# Mutating an antibody Fv against a DUF1330 domain-containing protein

The target is a DUF1330 domain-containing protein: MCYNSEQCSSPSADQFPGKEETDMSAYLITDVEITDESLYAQFREQVTPVIESHGGRFVARGGEIEVNEGAWAPKRIAIMEFDSMERIRSFLASPEFKALNDIRTRSSNINIVLVDGV

The starting Fv, with its heavy chain (HC) and light chain (LC) each numbered sequentially: VH: EVQLVESGGGLVQPGRSLRLSCTASGFTFSDAGMSWVRQAPGKGLEWVAEIVKFLKKIHTEYAESVKGRFTISRDDSKSIVYLQMNSLRTEDTALYYCTRVLIEEREGGPAYSFLMDVWGKGTTVTVSS VL: DIQMTQSPSSVSASVGDRVTITCRASQSVNSYLNWYQQKPGKAPKLLIYAANRLQSGVPSRFSGSGSGTDFTLTISSLQPEDFASYFCQQQNMYPLTFGGGTKVEME

This is the structural model for those sequences.
């Protein structure tokens, strides 16, 4: 319903007095197996400004991984913080990200999860 | 009543230019995306170009076969979407449809679906010597 | 680019038959798959969006299913007005691509 340039959140606290200004963070977490290094580097370069223009902030991006316990064997983890789940969903549905999906899927196998923060 | 009316088609020689117009009525044009889809005689559907407005930003995309030659644009004050077609080729011969791209909000997963929910009757472009 | 492969390319059927049309994407399009109907000399008409959601005004005998790469359009009991061509279209990535179409014709 709320998909265009108008305010996407319902008119709630920010426009109406009485609500505390708090960041409710949400996280976009990816586990990436790169299958074409050169092509993935092109994707990474192109997607970075799109992430940032949607308010994404990198918390981790391809740092060394230490598996401490469990069967999950992640390859390359990125963690991006956004102000809300709705911001993440808007980014993922955006035409700018959609335009990069072909290069992303030709260069990698990726698992994507969205998780609400506290 | 939601309506899309295409105009500007015709017979042109290869290498020439033509501008298609699509006049929209019956809905809030500035909130909607628009696409062009063409259909060569006896053939299937081929997407050509799209102009959408998402989070106050206009985004345009083109099929590879027309990129660099065609330009989609819109005039919200007149409720018109245009397709400027330069360097026309015989393989551009088709019936060109204008479509409305509705952005439907979804629960869970990806937040939005994009769909071509209204189509015009099309305007014919013939590129022939 | 995502290739959309429809099968069959045509089917001969009688009124009352159950008709199933399949659409396969060359890579995942998640649930971003639409179905259109086109009668001769007419513009396409949206039937189903997001793989399985019926557009307003479309009869309930039409249904869609699938996700990822494999999708199905089903007409549970074919009616005379359903003889037409049907196209799938992915909306997950640019360029947007259509399947080649399936013509449903009278036996």

All structures and outcomes here are computed predictions, and none has been tested at the bench.

## 1. LC Y94F

LC Y94F is predicted to destabilize the complex severely. In the starting design this CDR-L3 tyrosine rests against P95, K98 and A99 on a target helix. With phenylalanine there, the Fv cannot be placed reliably, so there are no new contacts to inspect. Only the hydroxyl has been removed, which suggests that it matters, although no hydrogen bond to the target explains why. The starting design remains the parent.

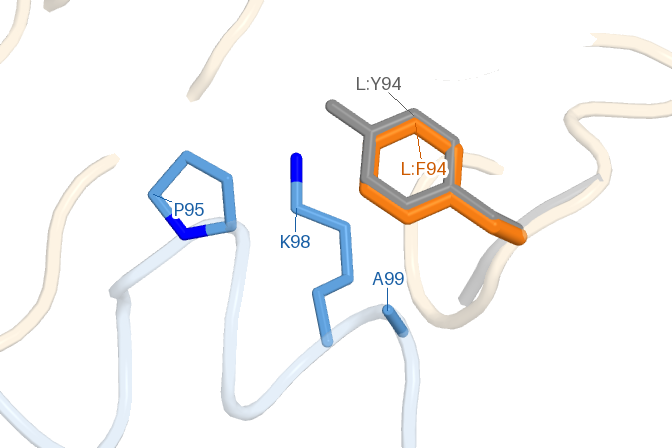
LC Y94F laid onto the parent's pose, with the old side chain in gray, the new one in orange and target P95, K98 and A99 in blue. In every panel, a dashed line is a polar contact in that particular model; the text counts only contacts that most of the models share.

## 2. HC Y112D

The prediction for HC Y112D, in CDR-H3, is a less stable complex, and the mutation is dropped. The tyrosine lies against target S90 and A93, whereas the aspartate mutant has no dependable binding geometry. A broad ring can cover small helical residues like these, and a short, charged side chain that prefers water is probably a poor replacement.

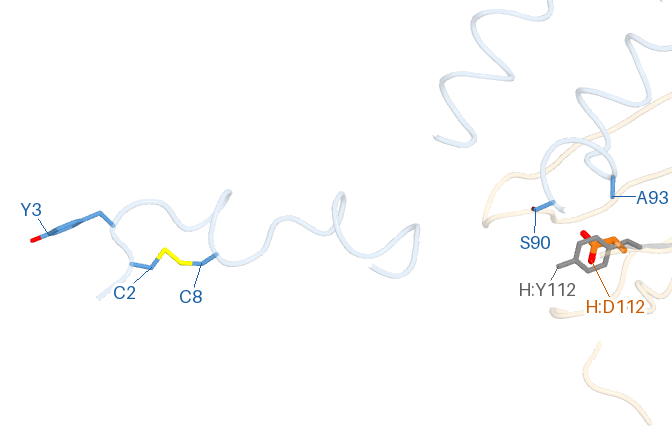
HC Y112D with target S90 and A93, along with C2, Y3 and C8.

## 3. LC M93S

LC M93S is predicted to stabilize the complex and becomes the parent. The CDR-L3 methionine packs against target N101 and D102, while serine only grazes those residues and K98. Next door, LC Y94 gains a hydrogen bond from its backbone to that of target K98, though HC V52 loses contact with target P95. A plausible reading is that a smaller side chain lets the loop's main chain settle against the helix, which outweighs the lost packing.

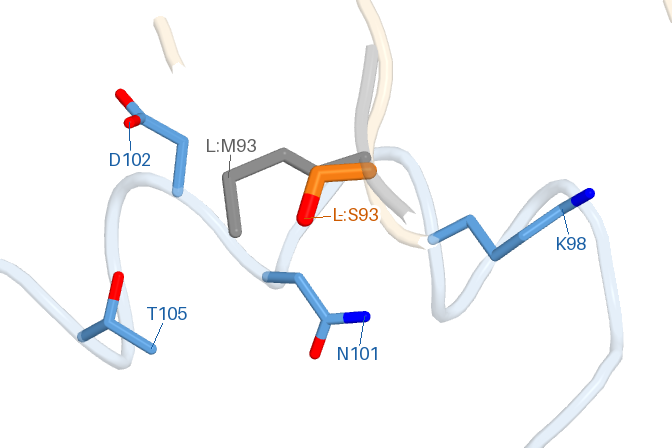
LC M93S beside target K98, N101, D102 and T105.

## 4. HC F54W

Predicted stability is essentially unchanged by HC F54W, so the parent keeps its phenylalanine. This CDR-H2 ring covers target S90, A93, S94 and P95. Tryptophan covers the same patch, reaches target S10 and P11, and hydrogen bonds to both the side chain and backbone of S90.

The Fv also shifts. HC V52 meets target P95, HC L55 packs against target H54 and LC Q27 bonds to target D102, while HC F114 leaves P95. The site seems to tolerate a larger ring, but the added contacts bring no net benefit.

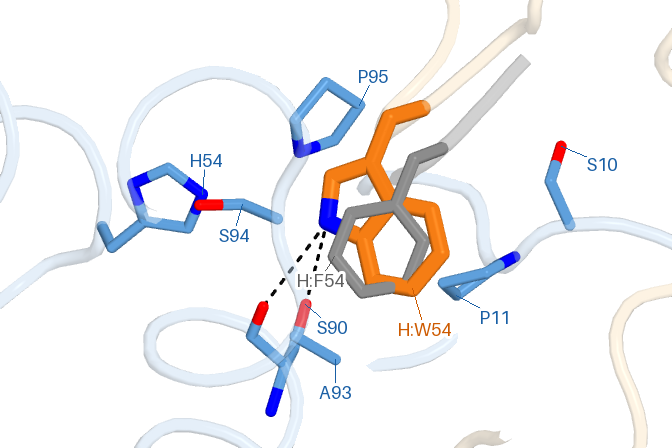
HC F54W, with the parent laid onto the new pose, among target S10, P11, H54, S90, A93, S94 and P95.

## 5. HC L55Y

HC L55Y is predicted to destabilize the complex strongly and is not kept. The leucine, also in CDR-H2, just brushes target H54 and S90, and tyrosine makes fuller contact with S90. That does not explain the loss, though a bulky, rigid ring may be hard to accommodate here.

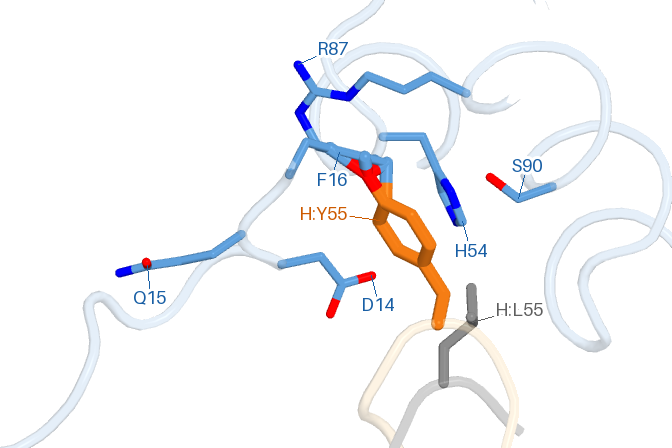
HC L55Y near target H54, R87 and S90, with D14, Q15 and F16 also drawn.

## 6. LC L96Y

With LC L96Y the modelled complex becomes more stable, and this mutant is the new parent. Leucine at this CDR-L3 position makes no consistent contact with the target, but tyrosine hydrogen bonds to target K98. Its longer reach and polar tip probably put an idle position to use. Elsewhere, HC L55 settles against target S90 and LC Q27 gains a hydrogen bond to target D102, which may also help.

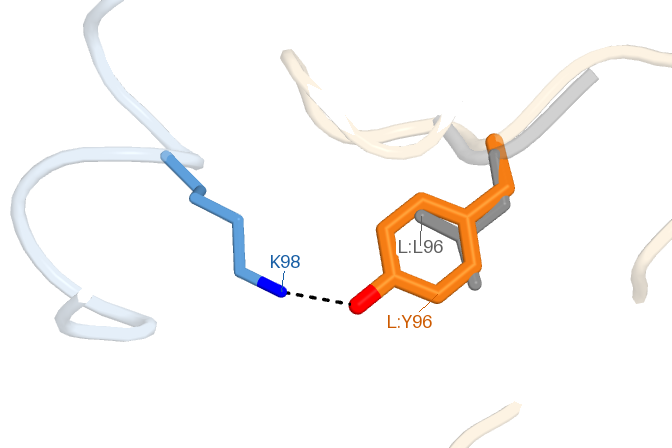
LC L96Y and target K98.

## 7. HC H59Y

HC H59Y is expected to destabilize the complex, so histidine stays. Either residue at this CDR-H2 position packs against target P95 and E96, and tyrosine adds a hydrogen bond to E96. The contacts do not account for the result. In general, a new hydrogen bond need not be a net gain, because both partners give up water to form it.

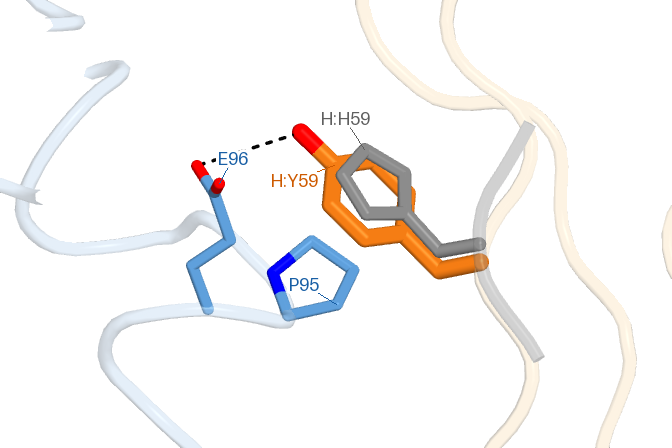
HC H59Y next to target P95 and E96.

## 8. LC Y96E

A large loss of stability is predicted for LC Y96E, and the parent keeps its tyrosine. Glutamate replaces the hydrogen bond to target K98 with packing and a salt bridge, which looks attractive locally. The heavy chain, however, loses the packing of HC L55 on target S90 and of HC H59 on target E96, plus a hydrogen bond from HC Y112 to target E86. Burying a carboxylate may cost more than the salt bridge returns, or the tyrosine ring may help support the neighboring loops.

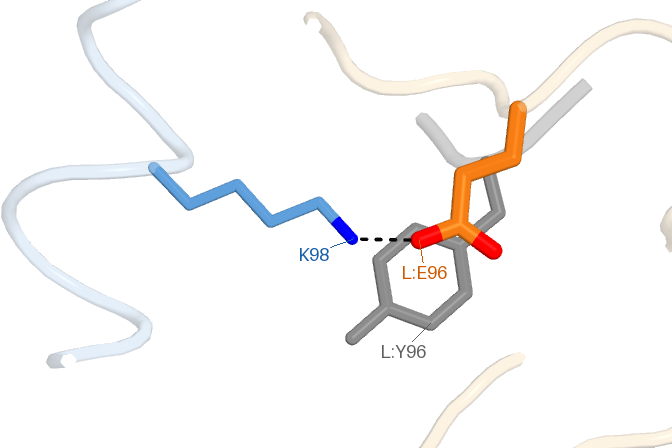
LC Y96E and target K98.

## 9. HC H59V + LC N92Y

Together, HC H59V + LC N92Y are predicted to destabilize the complex greatly, and neither is carried forward. HC V59 still touches target P95 but no longer reaches E96. In CDR-L3, LC Y92 retains the backbone hydrogen bond to target N101, packs against that residue and bonds to target R104. HC V52 also regains target P95, and LC S93 bonds to the backbone of target D102. The cost could come from losing the E96 contact or from adding bulk to CDR-L3, and this mutant cannot separate the two.

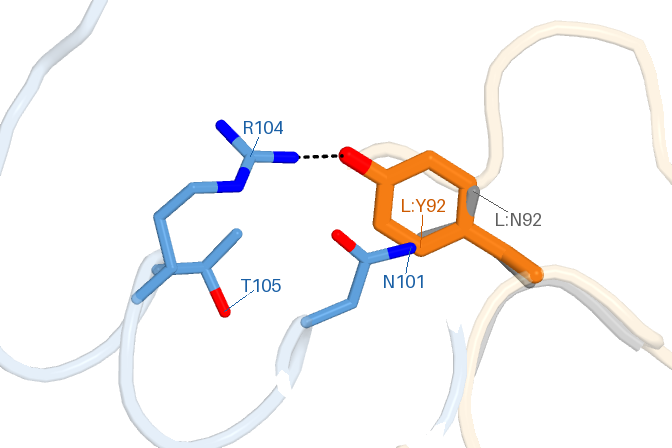
LC N92Y, with the parent laid onto the new pose, beside target N101, R104 and T105.

## 10. LC S93R

LC S93R sharply destabilizes the predicted complex and is set aside. In the parent, serine sits against target D102. Arginine packs against both N101 and D102 and hydrogen bonds to target T105, but the bond from LC Q27 to target D102 disappears, as does the backbone bond between LC Y94 and target K98. As with methionine, a long side chain here appears to make its own contacts at its neighbors' expense.

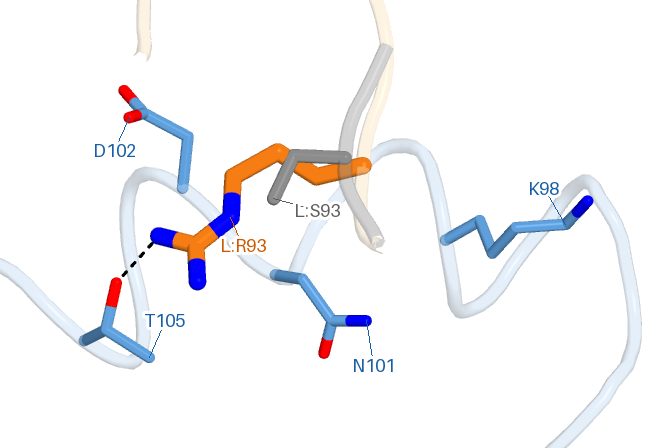
LC S93R, with the parent laid onto the new pose, near target K98, N101, D102 and T105.

## 11. LC Q27Y + LC Y94V

The double mutant LC Q27Y + LC Y94V is predicted to destabilize the complex, leaving the parent in place. In CDR-L1, glutamine's hydrogen bonds to target D102 and T105 give way to tyrosine packing on T105 and R106. LC V94 keeps the backbone bond to target K98 and the contact with K98 and A99, but falls short of P95.

The surroundings adjust too. LC Y96 now packs against target K98 instead of bonding to it, the LC Q91 backbone bonds to that lysine, and LC S93 bonds to the backbone of target D102. HC L55 leaves target S90 and HC F114 leaves target K98. Either mutation could be responsible for the decline.

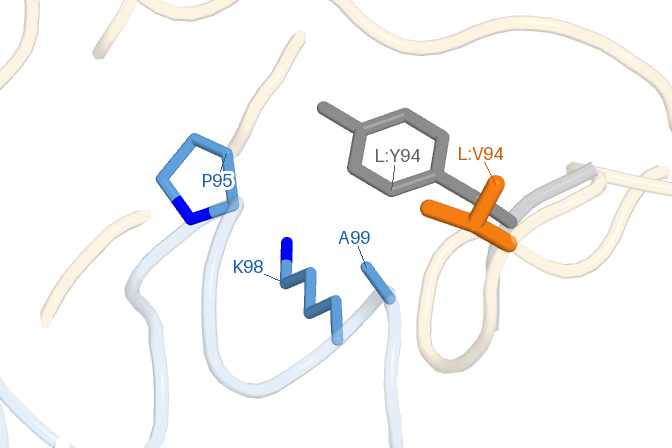
LC Y94V with target P95, K98 and A99.

## 12. HC F54N + HC Y112S

HC F54N + HC Y112S is predicted to be highly destabilizing, and the pair is rejected. In the parent, HC F54 covers target S90, A93, S94 and P95, while HC Y112 lies on target R89, S90 and A93 and bonds to E86. With small polar residues at both positions, no trustworthy placement of the Fv emerges. The patch probably needs aromatic cover, though the share due to HC F54N is not isolated.

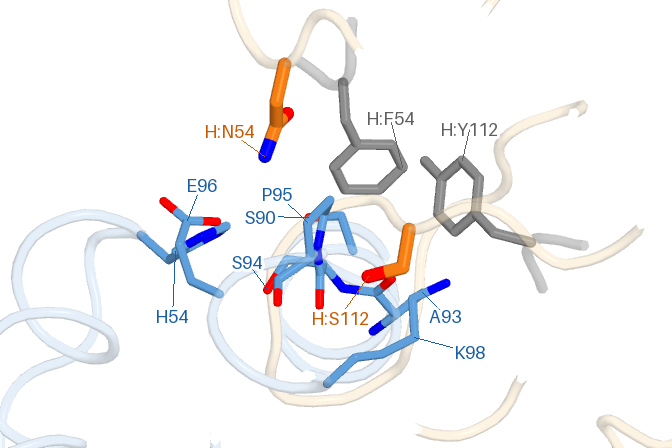
HC F54N + HC Y112S laid onto the parent's pose, with target residues including S90, A93, S94 and P95.

## 13. LC Q27W + LC S93H

Computed stability falls with LC Q27W + LC S93H, so both are dropped. Tryptophan rests on target T105 but lacks glutamine's hydrogen bonds to D102 and T105. Histidine contacts target N101 and T105 where serine touched D102. Across the interface, HC L55 loses target S90, and HC Y112 loses its bond to target E86 and its packing on R89. This fits a preference for glutamine at LC 27 and a small residue at LC 93, without showing which matters more.

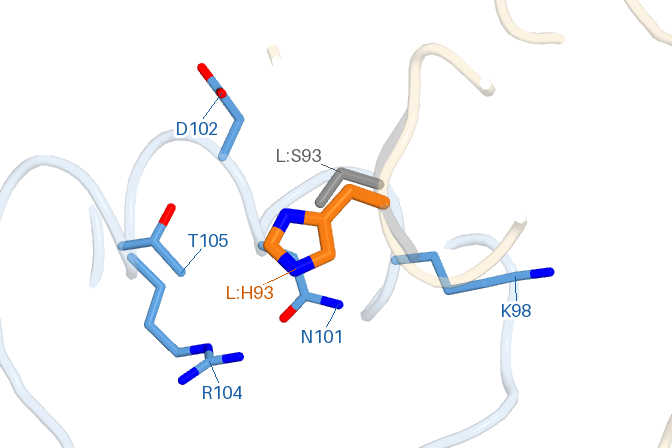
LC S93H among target K98, N101, D102, R104 and T105.

## 14. HC L55D + HC E105R

HC L55D + HC E105R is predicted to stabilize the complex, and both mutations enter the parent. HC E105, in CDR-H3, holds a negative charge close to target E86. Arginine turns that repulsion into a salt bridge, although it now sits near the positive target R89. HC D55 gives up leucine's contact with target S90 and only skims H54, and HC Y112 also stops packing on S90. The charge reversal is the more obvious explanation, but neither mutation is tested alone, so the credit belongs to the pair.

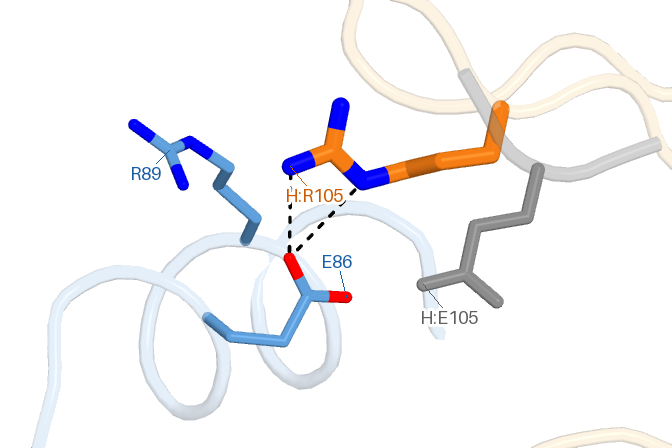
HC E105R with target E86 and R89.

## 15. HC G109R

A more stable complex is predicted for HC G109R, which is carried forward. Neither glycine nor arginine at this CDR-H3 position makes lasting contact with the target. Elsewhere, LC Y96 gains packing against target K98, while LC Y94 loses its backbone bond to K98, so that bond is apparently dispensable. The contacts offer no clear explanation. Replacing glycine may stiffen the loop, or the added charge may act at a distance.

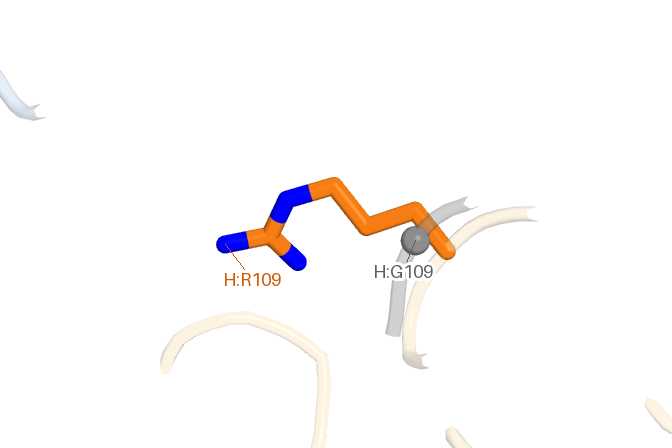
HC G109R, with no target residue near enough to be drawn.

## 16. LC Y94L

LC Y94L is predicted to destabilize the complex badly, and the parent is retained. Tyrosine packs against target P95, K98 and A99, whereas the leucine mutant's position on the target is too uncertain to interpret. Taken with the phenylalanine result, this suggests that hydrophobic bulk alone is not enough here.

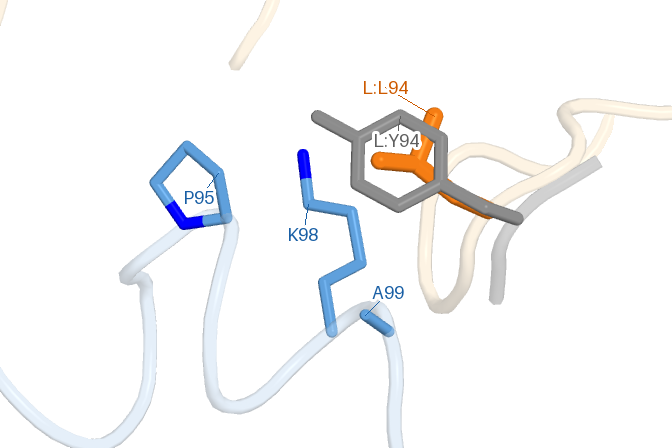
LC Y94L laid onto the parent's pose, beside target P95, K98 and A99.

## 17. LC Y94D

The complex is predicted to be far less stable with LC Y94D, which is discarded. Aspartate keeps no steady contact with target P95, K98 or A99, and the Fv moves. HC I103 now meets target A93, the LC Q91 backbone bonds to target K98, and LC N92 bonds to target T105. HC R105 moves away from the like charge of target R89, but HC A111 loses its packing there, and the salt bridge from HC K57 to target E96 breaks. Changes this widespread suggest that the tyrosine helps orient the whole Fv.

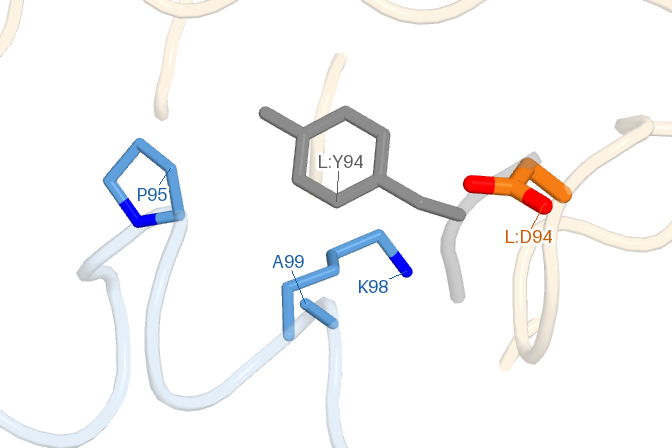
LC Y94D with target P95, K98 and A99.

## What this target wants from a binder

The best design is mutant 15, which carries HC L55D + HC E105R + HC G109R + LC M93S + LC L96Y. Its complex is predicted to be much more stable than the starting one, and its interface is modelled with confidence.

Its sequence is: VH: EVQLVESGGGLVQPGRSLRLSCTASGFTFSDAGMSWVRQAPGKGLEWVAEIVKFDKKIHTEYAESVKGRFTISRDDSKSIVYLQMNSLRTEDTALYYCTRVLIERREGRPAYSFLMDVWGKGTTVTVSS VL: DIQMTQSPSSVSASVGDRVTITCRASQSVNSYLNWYQQKPGKAPKLLIYAANRLQSGVPSRFSGSGSGTDFTLTISSLQPEDFASYFCQQQNSYPYTFGGGTKVEME

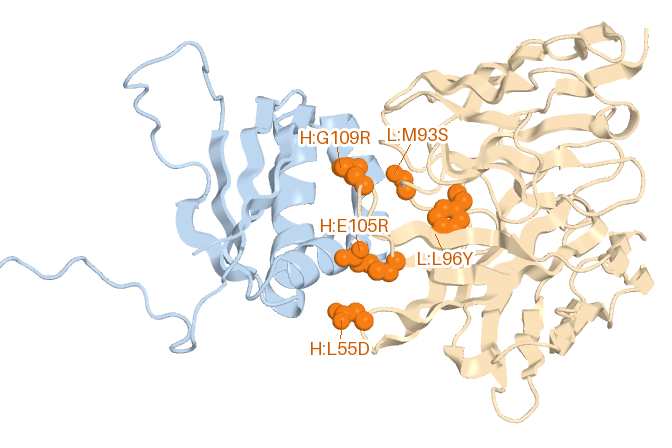
The whole final complex, with the target in pale blue, the Fv in pale orange and the side chains that differ from the start as orange spheres.

The predictions favor aromatic cover of the mostly helical surface from target R89 to A99. LC 94 needs tyrosine against target P95, K98 and A99, and even phenylalanine does not substitute. Tyrosine is also favored at HC 112, over target R89 and A93, while HC 54 accepts phenylalanine or tryptophan. At LC 96, a tyrosine that hydrogen bonds to target K98 does better than leucine or glutamate.

Around those rings, the favored design has a small serine at LC 93, glutamine at LC 27 bonding to target D102 and T105, and asparagine at LC 92 beside target N101. HC H59 rests on target P95 and E96, HC F114 on P95 and HC A111 on R89. Positive side chains meet the target's glutamates, HC K57 at E96 and HC R105 at E86, the latter introduced only together with HC D55. Arginine at HC 109 is favored too, apparently for indirect reasons.

The predictions argue against replacing the central rings with small or acidic residues, against long side chains at LC 93, and against tyrosine at HC 55 or HC 59. They also favor judging a mutation by the whole interface, since several mutants gain a hydrogen bond or salt bridge and still give a less stable modelled complex.